Designing a minibinder against a Thermococcaceae nucleotidyltransferase domain protein

The target was a polymerase beta nucleotidyltransferase domain-containing protein from Thermococcaceae, and the sequence used may represent just one domain of it.

Target sequence: MNEKIINELKNFAKDLKELLGEKLVAVIVFGSVLASKRFEDIDILIVVDNTSKDELKEIRRLKLKYRYKLGKYIDLNMCKFSDLDKGVVYTAVAFGKELYSTEKWINKKKEIKKRAKEQKLQFIEKYGKKVVRWELAELIN

The site lay mainly along a helical stretch rich in lysine and arginine. These residues offer positive tips for salt bridges and long hydrocarbon stems for packing. The binder was a 64-residue protein with three helices.

Starting binder: QEFPSDEEVRELFEEILELVEEFKEEGADREFLKELLQDFVRENNFSQEDYERLEKAVYKIIDQ

All structures and binding effects described here were computed rather than measured, and they may be mistaken.

At the start, the binder's first helix paired glutamates with target Lys53, Arg60 and Arg61, and set Leu19 and Phe23 against target Leu64. Its second helix reached target Arg60, Lys63, Leu64, Arg67 and Tyr68, as well as Asp41 and Tyr73 in the target's loops. Each binder mutant was made from the current lead, meaning the best design so far, and compared with it.

The first mutant carried p.Phe40Leu in helix 2, and the prediction was impaired binding. The phenylalanine had rested against target Arg60 and Leu64, whereas the mutant could not be placed on the target with confidence. Leucine is hydrophobic too, so the broad aromatic ring may have been what mattered. The starting design remained the current lead.

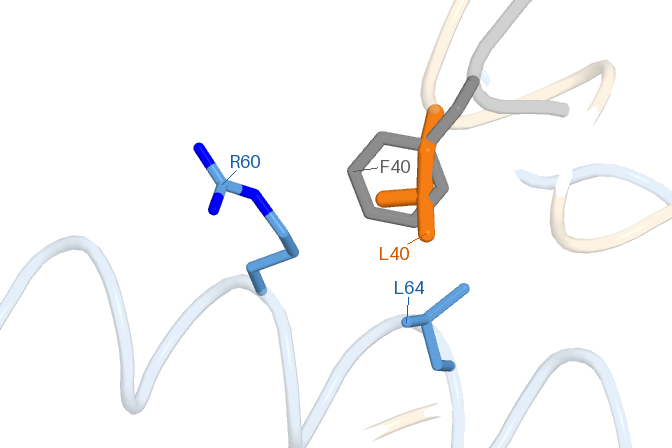
Binder p.Phe40Leu beside target Arg60 and Leu64, with the old side chain in gray, the new one in orange and target residues in blue. Dashes in these pictures mark polar contacts in a single prediction; only those that persist from model to model count as bonds in the text.

Benchmarked against the current lead, a mutant combining p.Glu15Asp, p.Gly27Ala and p.Phe32Trp ranked lower for predicted binding. In the binder, Glu15 of helix 1 had formed a salt bridge with target Arg60, loop residue Gly27 had grazed target Tyr68, and Phe32 of helix 2 had packed against target Arg67 and Tyr68. The mutant gave no reliable complex. The shorter acid, less flexible loop or bulkier ring could each have been responsible, and none was kept.

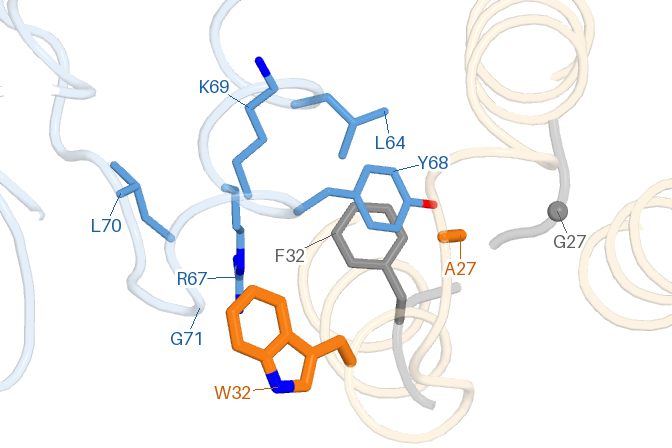
Binder p.Phe32Trp and p.Gly27Ala, with target residues including Leu64, Arg67 and Tyr68.

Together, p.Glu35Lys, p.Glu43Asp and p.Asp63Asn were predicted to make the binder neither tighter nor looser. In helix 2, Lys35 only brushed target Arg67, where glutamate had made a salt bridge. Binder Asp43 kept the bridge to target Lys63 and the hydrogen bond to target Tyr73, but no longer packed on that ring. Binder position 63, in helix 3, stayed out of contact. Some packing by binder Leu19, Phe23 and Phe32 also disappeared, so the contacts did not readily explain the tie. The mutations were set aside.

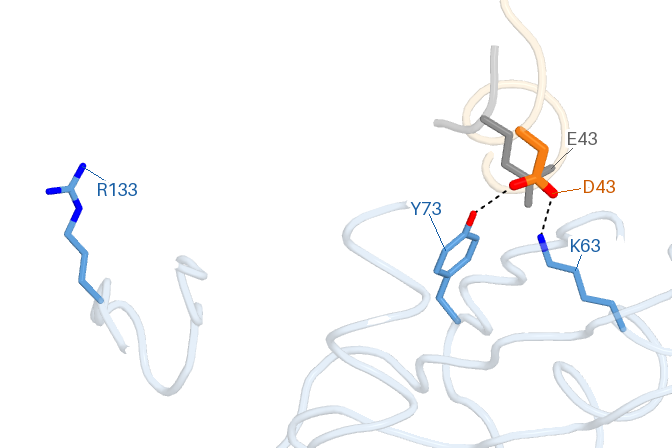
Binder p.Glu43Asp with target Lys63, Tyr73 and Arg133.

For p.Arg42His, in helix 2, the model indicated impaired binding. The arginine had paired with target Asp41 and leaned on target Tyr73, while the histidine mutant had no dependable placement. Histidine is shorter and mostly uncharged at neutral pH, so it probably could not serve this acidic spot in an otherwise basic site. The arginine was retained.

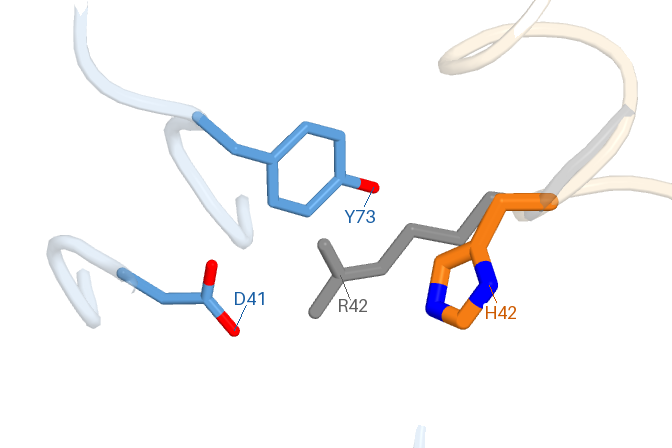
Binder p.Arg42His, laid onto the earlier design's pose, with target Asp41 and Tyr73.

Against the current lead, the p.Glu22Pro mutant ranked lower for computed binding. Binder Glu22, in helix 1, had formed a salt bridge with target Arg61, and with proline the binding arrangement became uncertain. Proline removes both the charge and the backbone amide hydrogen used in helical hydrogen bonding, and either loss could have mattered. It was not adopted.

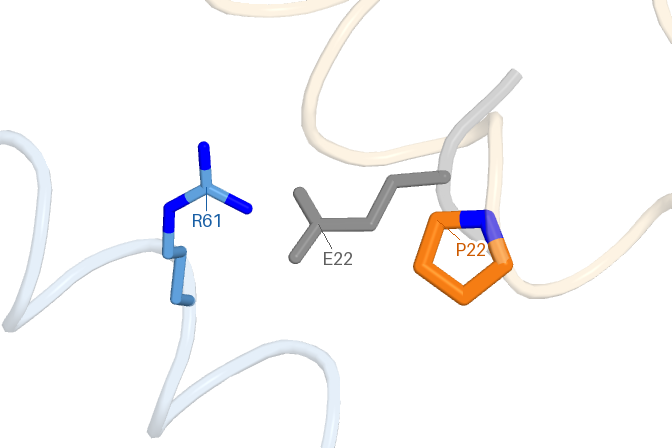
Binder p.Glu22Pro with target Arg61.

The combination of p.Glu22Asp, p.Phe32Leu and p.Arg42Ile was expected to give a looser binder. It shortened the acid facing target Arg61, removed the ring lying on target Arg67 and Tyr68, and took away the positive partner of target Asp41. No trustworthy complex emerged. The result agreed with the earlier loss at binder position 42, although it could not be assigned to any one mutation. The current lead stood.

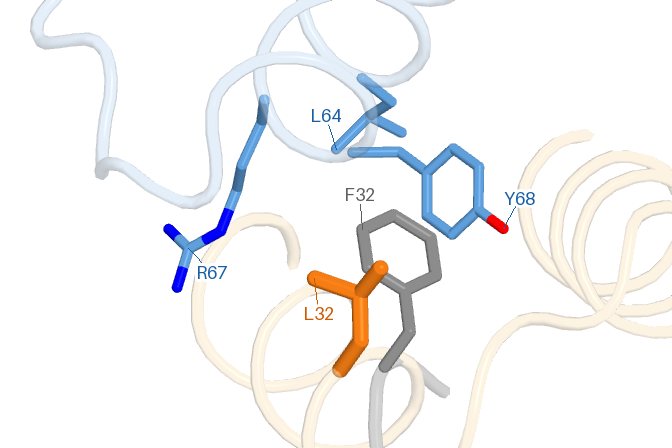
Binder p.Phe32Leu with target Leu64, Arg67 and Tyr68.

Modelling of p.Glu18Arg, in helix 1, returned essentially unaltered binding. The glutamate had bridged to target Arg61, and the arginine found no lasting partner. Since even a charge reversal was tolerated, this bridge seemed dispensable, perhaps because binder Glu22 also paired with target Arg61. The mutation was not carried forward.

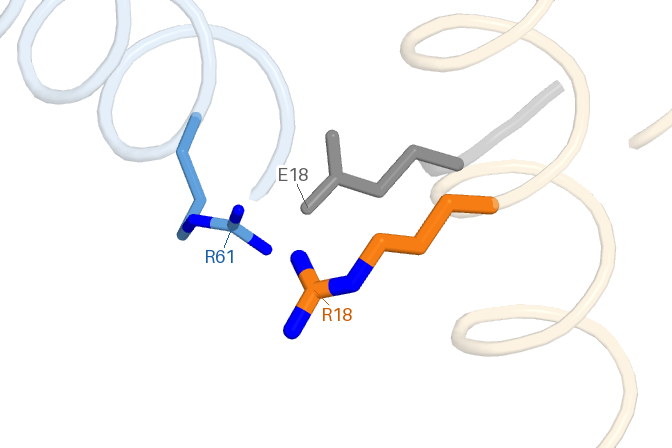
Binder p.Glu18Arg with target Arg61.

Compared with the current lead, the p.Leu36Ile mutant ranked higher for predicted binding. In helix 2, the leucine had made no consistent contact, but isoleucine packed against target Leu64. The two side chains are isomers, so moving the branch nearer the backbone presumably improved the fit. Binder Glu35 also gained packing on target Arg67, while binder Glu18 lost its bridge to target Arg61 and binder Phe40 left target Leu64. This mutant became the current lead.

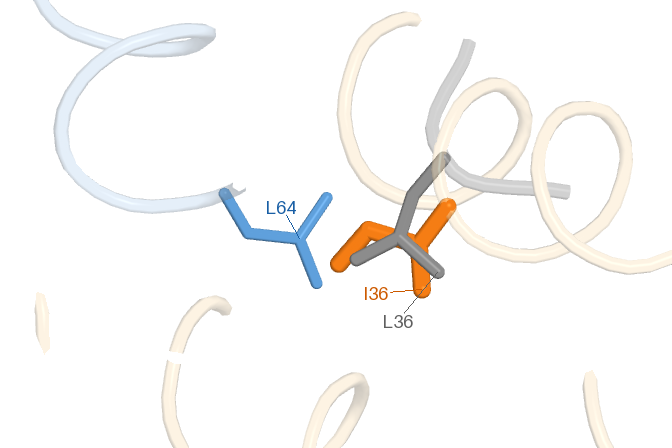
Binder p.Leu36Ile with target Leu64.

On its own, p.Glu15Asp was predicted to loosen binding. Binder Glu15 now lay against target Lys57 while pairing with target Arg60. Aspartate formed salt bridges with both, and binder Glu18 gained a bridge to target Lys57, but the packing at position 15 was gone. Glutamate's extra methylene may have been worth more than added ion pairs, which often contribute little when exposed to water. Glutamate stayed.

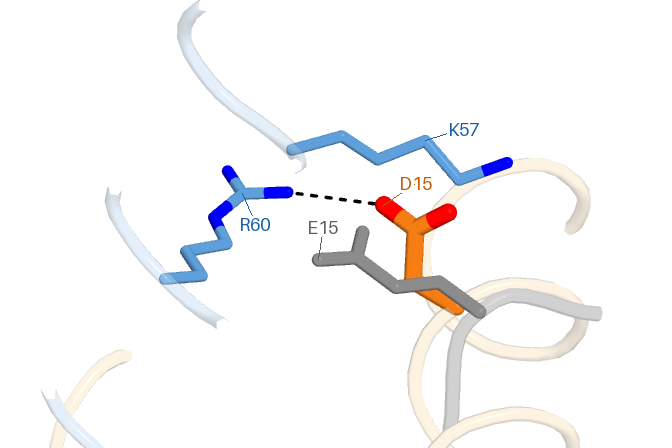
Binder p.Glu15Asp with target Lys57 and Arg60.

The model output for p.Glu43Asp alone was roughly unaltered binding. The shorter acid gave up the salt bridge to target Lys63 and the hydrogen bond to target Tyr73, and binder Asp39 lost its packing on target Arg67 and Tyr73. In possible compensation, binder Arg42 gained a hydrogen bond to target Tyr73, and binder Glu22 settled against target Arg61. The current lead was unchanged.

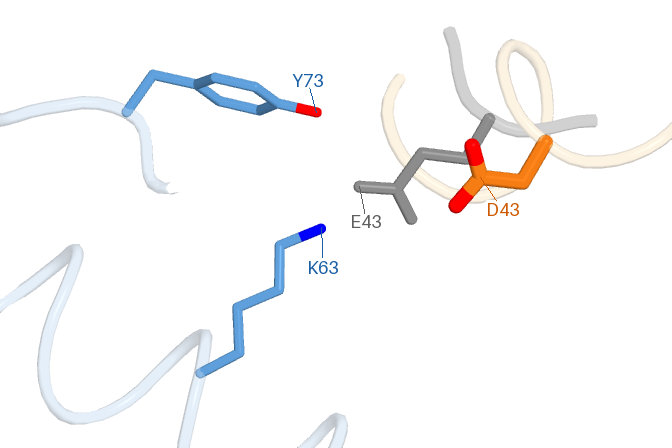
Binder p.Glu43Asp with target Lys63 and Tyr73.

Set beside the current lead, the p.Tyr59Glu mutant ranked about equally for modelled binding. Neither side chain at this helix 3 position engaged the target steadily. Elsewhere, binder Glu22 gained packing on target Arg61, and binder Asp39 lost packing on target Arg67. Negative charge away from the interface apparently offered little, even against a basic site, and the mutation was left behind.

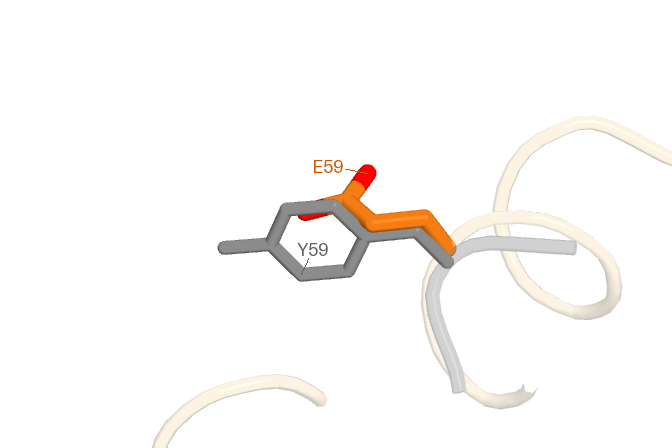
Binder p.Tyr59Glu, with no target residue near enough to be drawn.

The p.Leu19Phe mutation was predicted to make a tighter binder. In helix 1, the leucine had packed against target Arg61 and Leu64. Phenylalanine preserved those contacts and extended to target Lys57 and Arg60, while binder Glu18 gained salt bridges to target Lys57 and Arg61. The larger, flatter side chain probably covered the stems of the basic residues more fully. This mutant, which also carried Ile36, became the current lead.

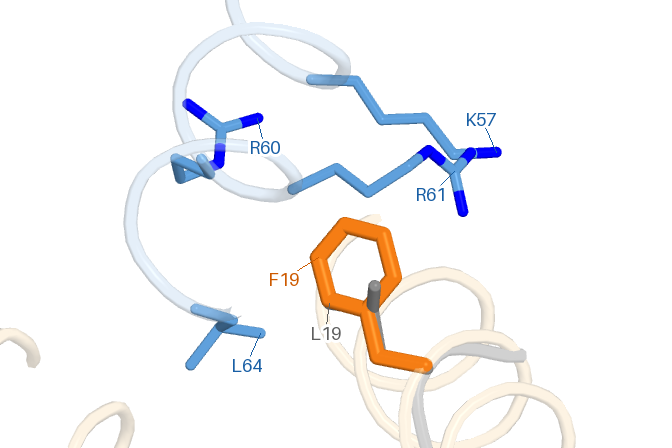
Binder p.Leu19Phe with target Lys57, Arg60, Arg61 and Leu64.

For p.Glu21Ala, the computed binding was about the same. This position lay in helix 1, but neither residue held a contact with the target. Alanine suits helices well, so the exchange probably disturbed little. It was not retained.

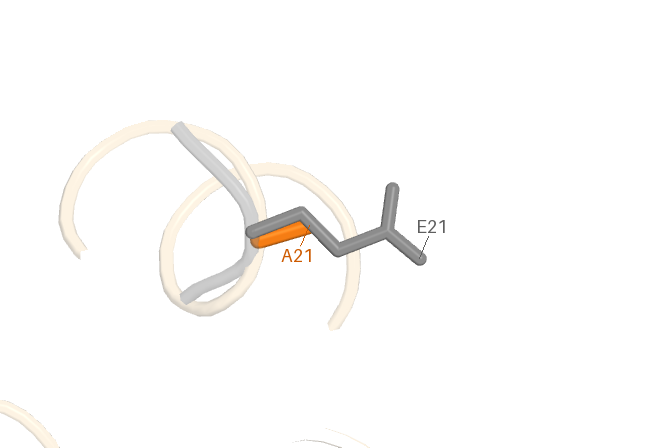
Binder p.Glu21Ala, with no target residue within drawing range.

Benchmarked against the current lead, a mutant with p.Phe40Tyr, p.Glu43Asp and p.Asn44Phe ranked higher for predicted binding. Binder Tyr40 kept a ring against target Arg60, and Phe44, in the following loop, joined it there, whereas asparagine had made no stable contact. Binder Asp43 preserved the glutamate's interactions with target Lys63 and Tyr73. Binder Glu7 gained a bridge to target Lys53, and binder Phe19 lost touch with target Arg60. Added aromatic packing on that arginine was a plausible cause, especially as p.Glu43Asp had been neutral earlier, but neither aromatic mutation was tested alone. All three passed into the current lead.

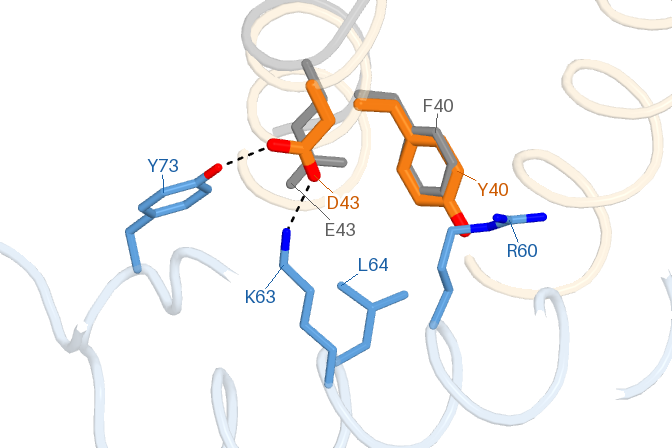
Binder p.Glu43Asp and p.Phe40Tyr with target Arg60, Lys63, Leu64 and Tyr73.

Together, p.Glu11Phe, p.Glu15Asp and p.Asp39Ser were predicted to make a far looser binder. Binder Phe11, in helix 1, replaced a salt bridge to target Lys53 with packing, and binder Asp15 paired with target Lys57 instead of Arg60. In helix 2, Asp39 had bridged to target Arg67 and packed against it and target Tyr73, whereas serine only skimmed the site. Binder Glu7 and Arg42 lost their salt bridges too, and binder Asp43 gained a bridge to target Arg60 but lost its hydrogen bond to target Tyr73. Stripping acids from a face that met so much positive charge probably contributed, though the individual effects were not separated. The mutant was discarded.

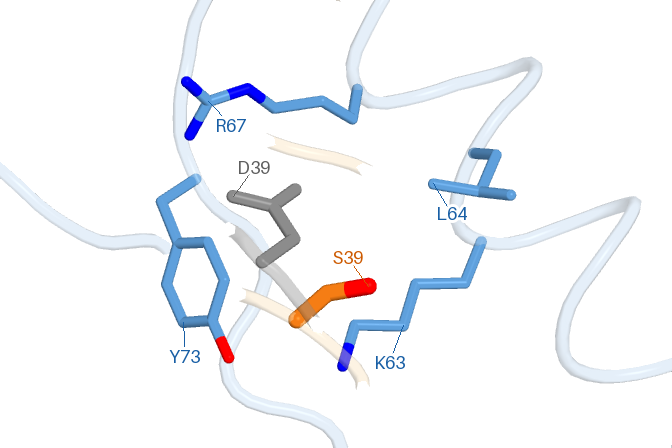
Binder p.Asp39Ser with target Lys63, Leu64, Arg67 and Tyr73.

Modelling of p.Glu52Leu, in helix 3, showed binding essentially unaltered. Neither residue had a persistent contact with the target. The bridge from binder Glu7 to target Lys53 disappeared, suggesting that it contributed little. The current lead was kept.

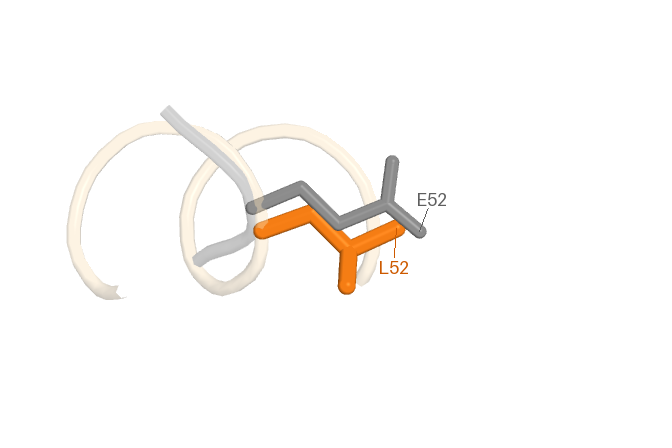
Binder p.Glu52Leu, with no target residue close enough to show.

Relative to the current lead, the p.Leu17Val mutant ranked about equally for predicted binding. This helix 1 position had no regular contact with the target before or after. Valine is less favorable in helices than leucine, but it appeared to be tolerated here. It was not taken forward.

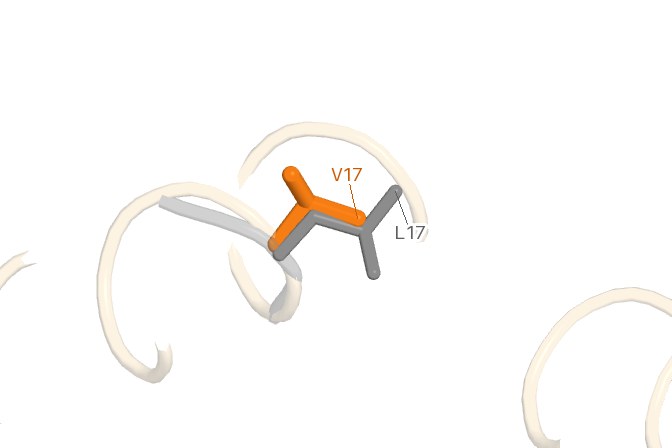
Binder p.Leu17Val, with no target residue near enough to appear.

The best design overall carried p.Leu19Phe, p.Leu36Ile, p.Phe40Tyr, p.Glu43Asp and p.Asn44Phe. It ranked far above the starting design for predicted binding, and its interface was modelled with confidence.

Final binder: QEFPSDEEVRELFEEILEFVEEFKEEGADREFLKEILQDYVRDFNFSQEDYERLEKAVYKIIDQ

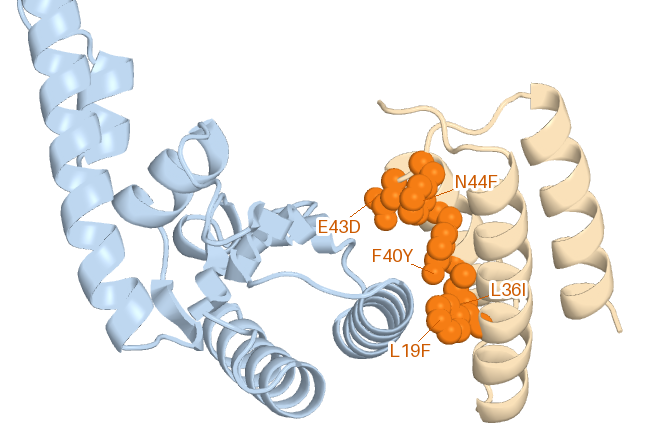
The whole final complex, with the target in pale blue, the binder in pale orange and side chains that differ from the start as orange spheres.

For this target, the predictions favored a hydrophobic, largely aromatic face built from the binder's first two helices and adjoining loops. The clearest evidence supported Ile36 against target Leu64, and Phe19 across target Lys57, Arg61 and Leu64, since each helped as a single mutation. Binder Phe23 and Phe32 extended that face to target Tyr68. Rings at binder positions 40 and 44 met target Arg60, although Tyr40 and Phe44 were favored only as part of a combination.

Around that face, the predictions favored complementary charges: binder Glu11 for target Lys53, Glu15 for target Arg60, Glu22 for target Arg61, Asp39 for target Arg67, and Arg42 for target Asp41. The evidence for binder positions 11 and 39 came only from a combined mutant. Either acid served at binder position 43, and the substitutions tried at 17, 18, 21 and in helix 3 made little difference. The changes to avoid, by these predictions, were shortening binder Glu15, placing proline at 22, trading the ring at 40 for leucine, replacing Arg42, and removing several of the acids that faced the target.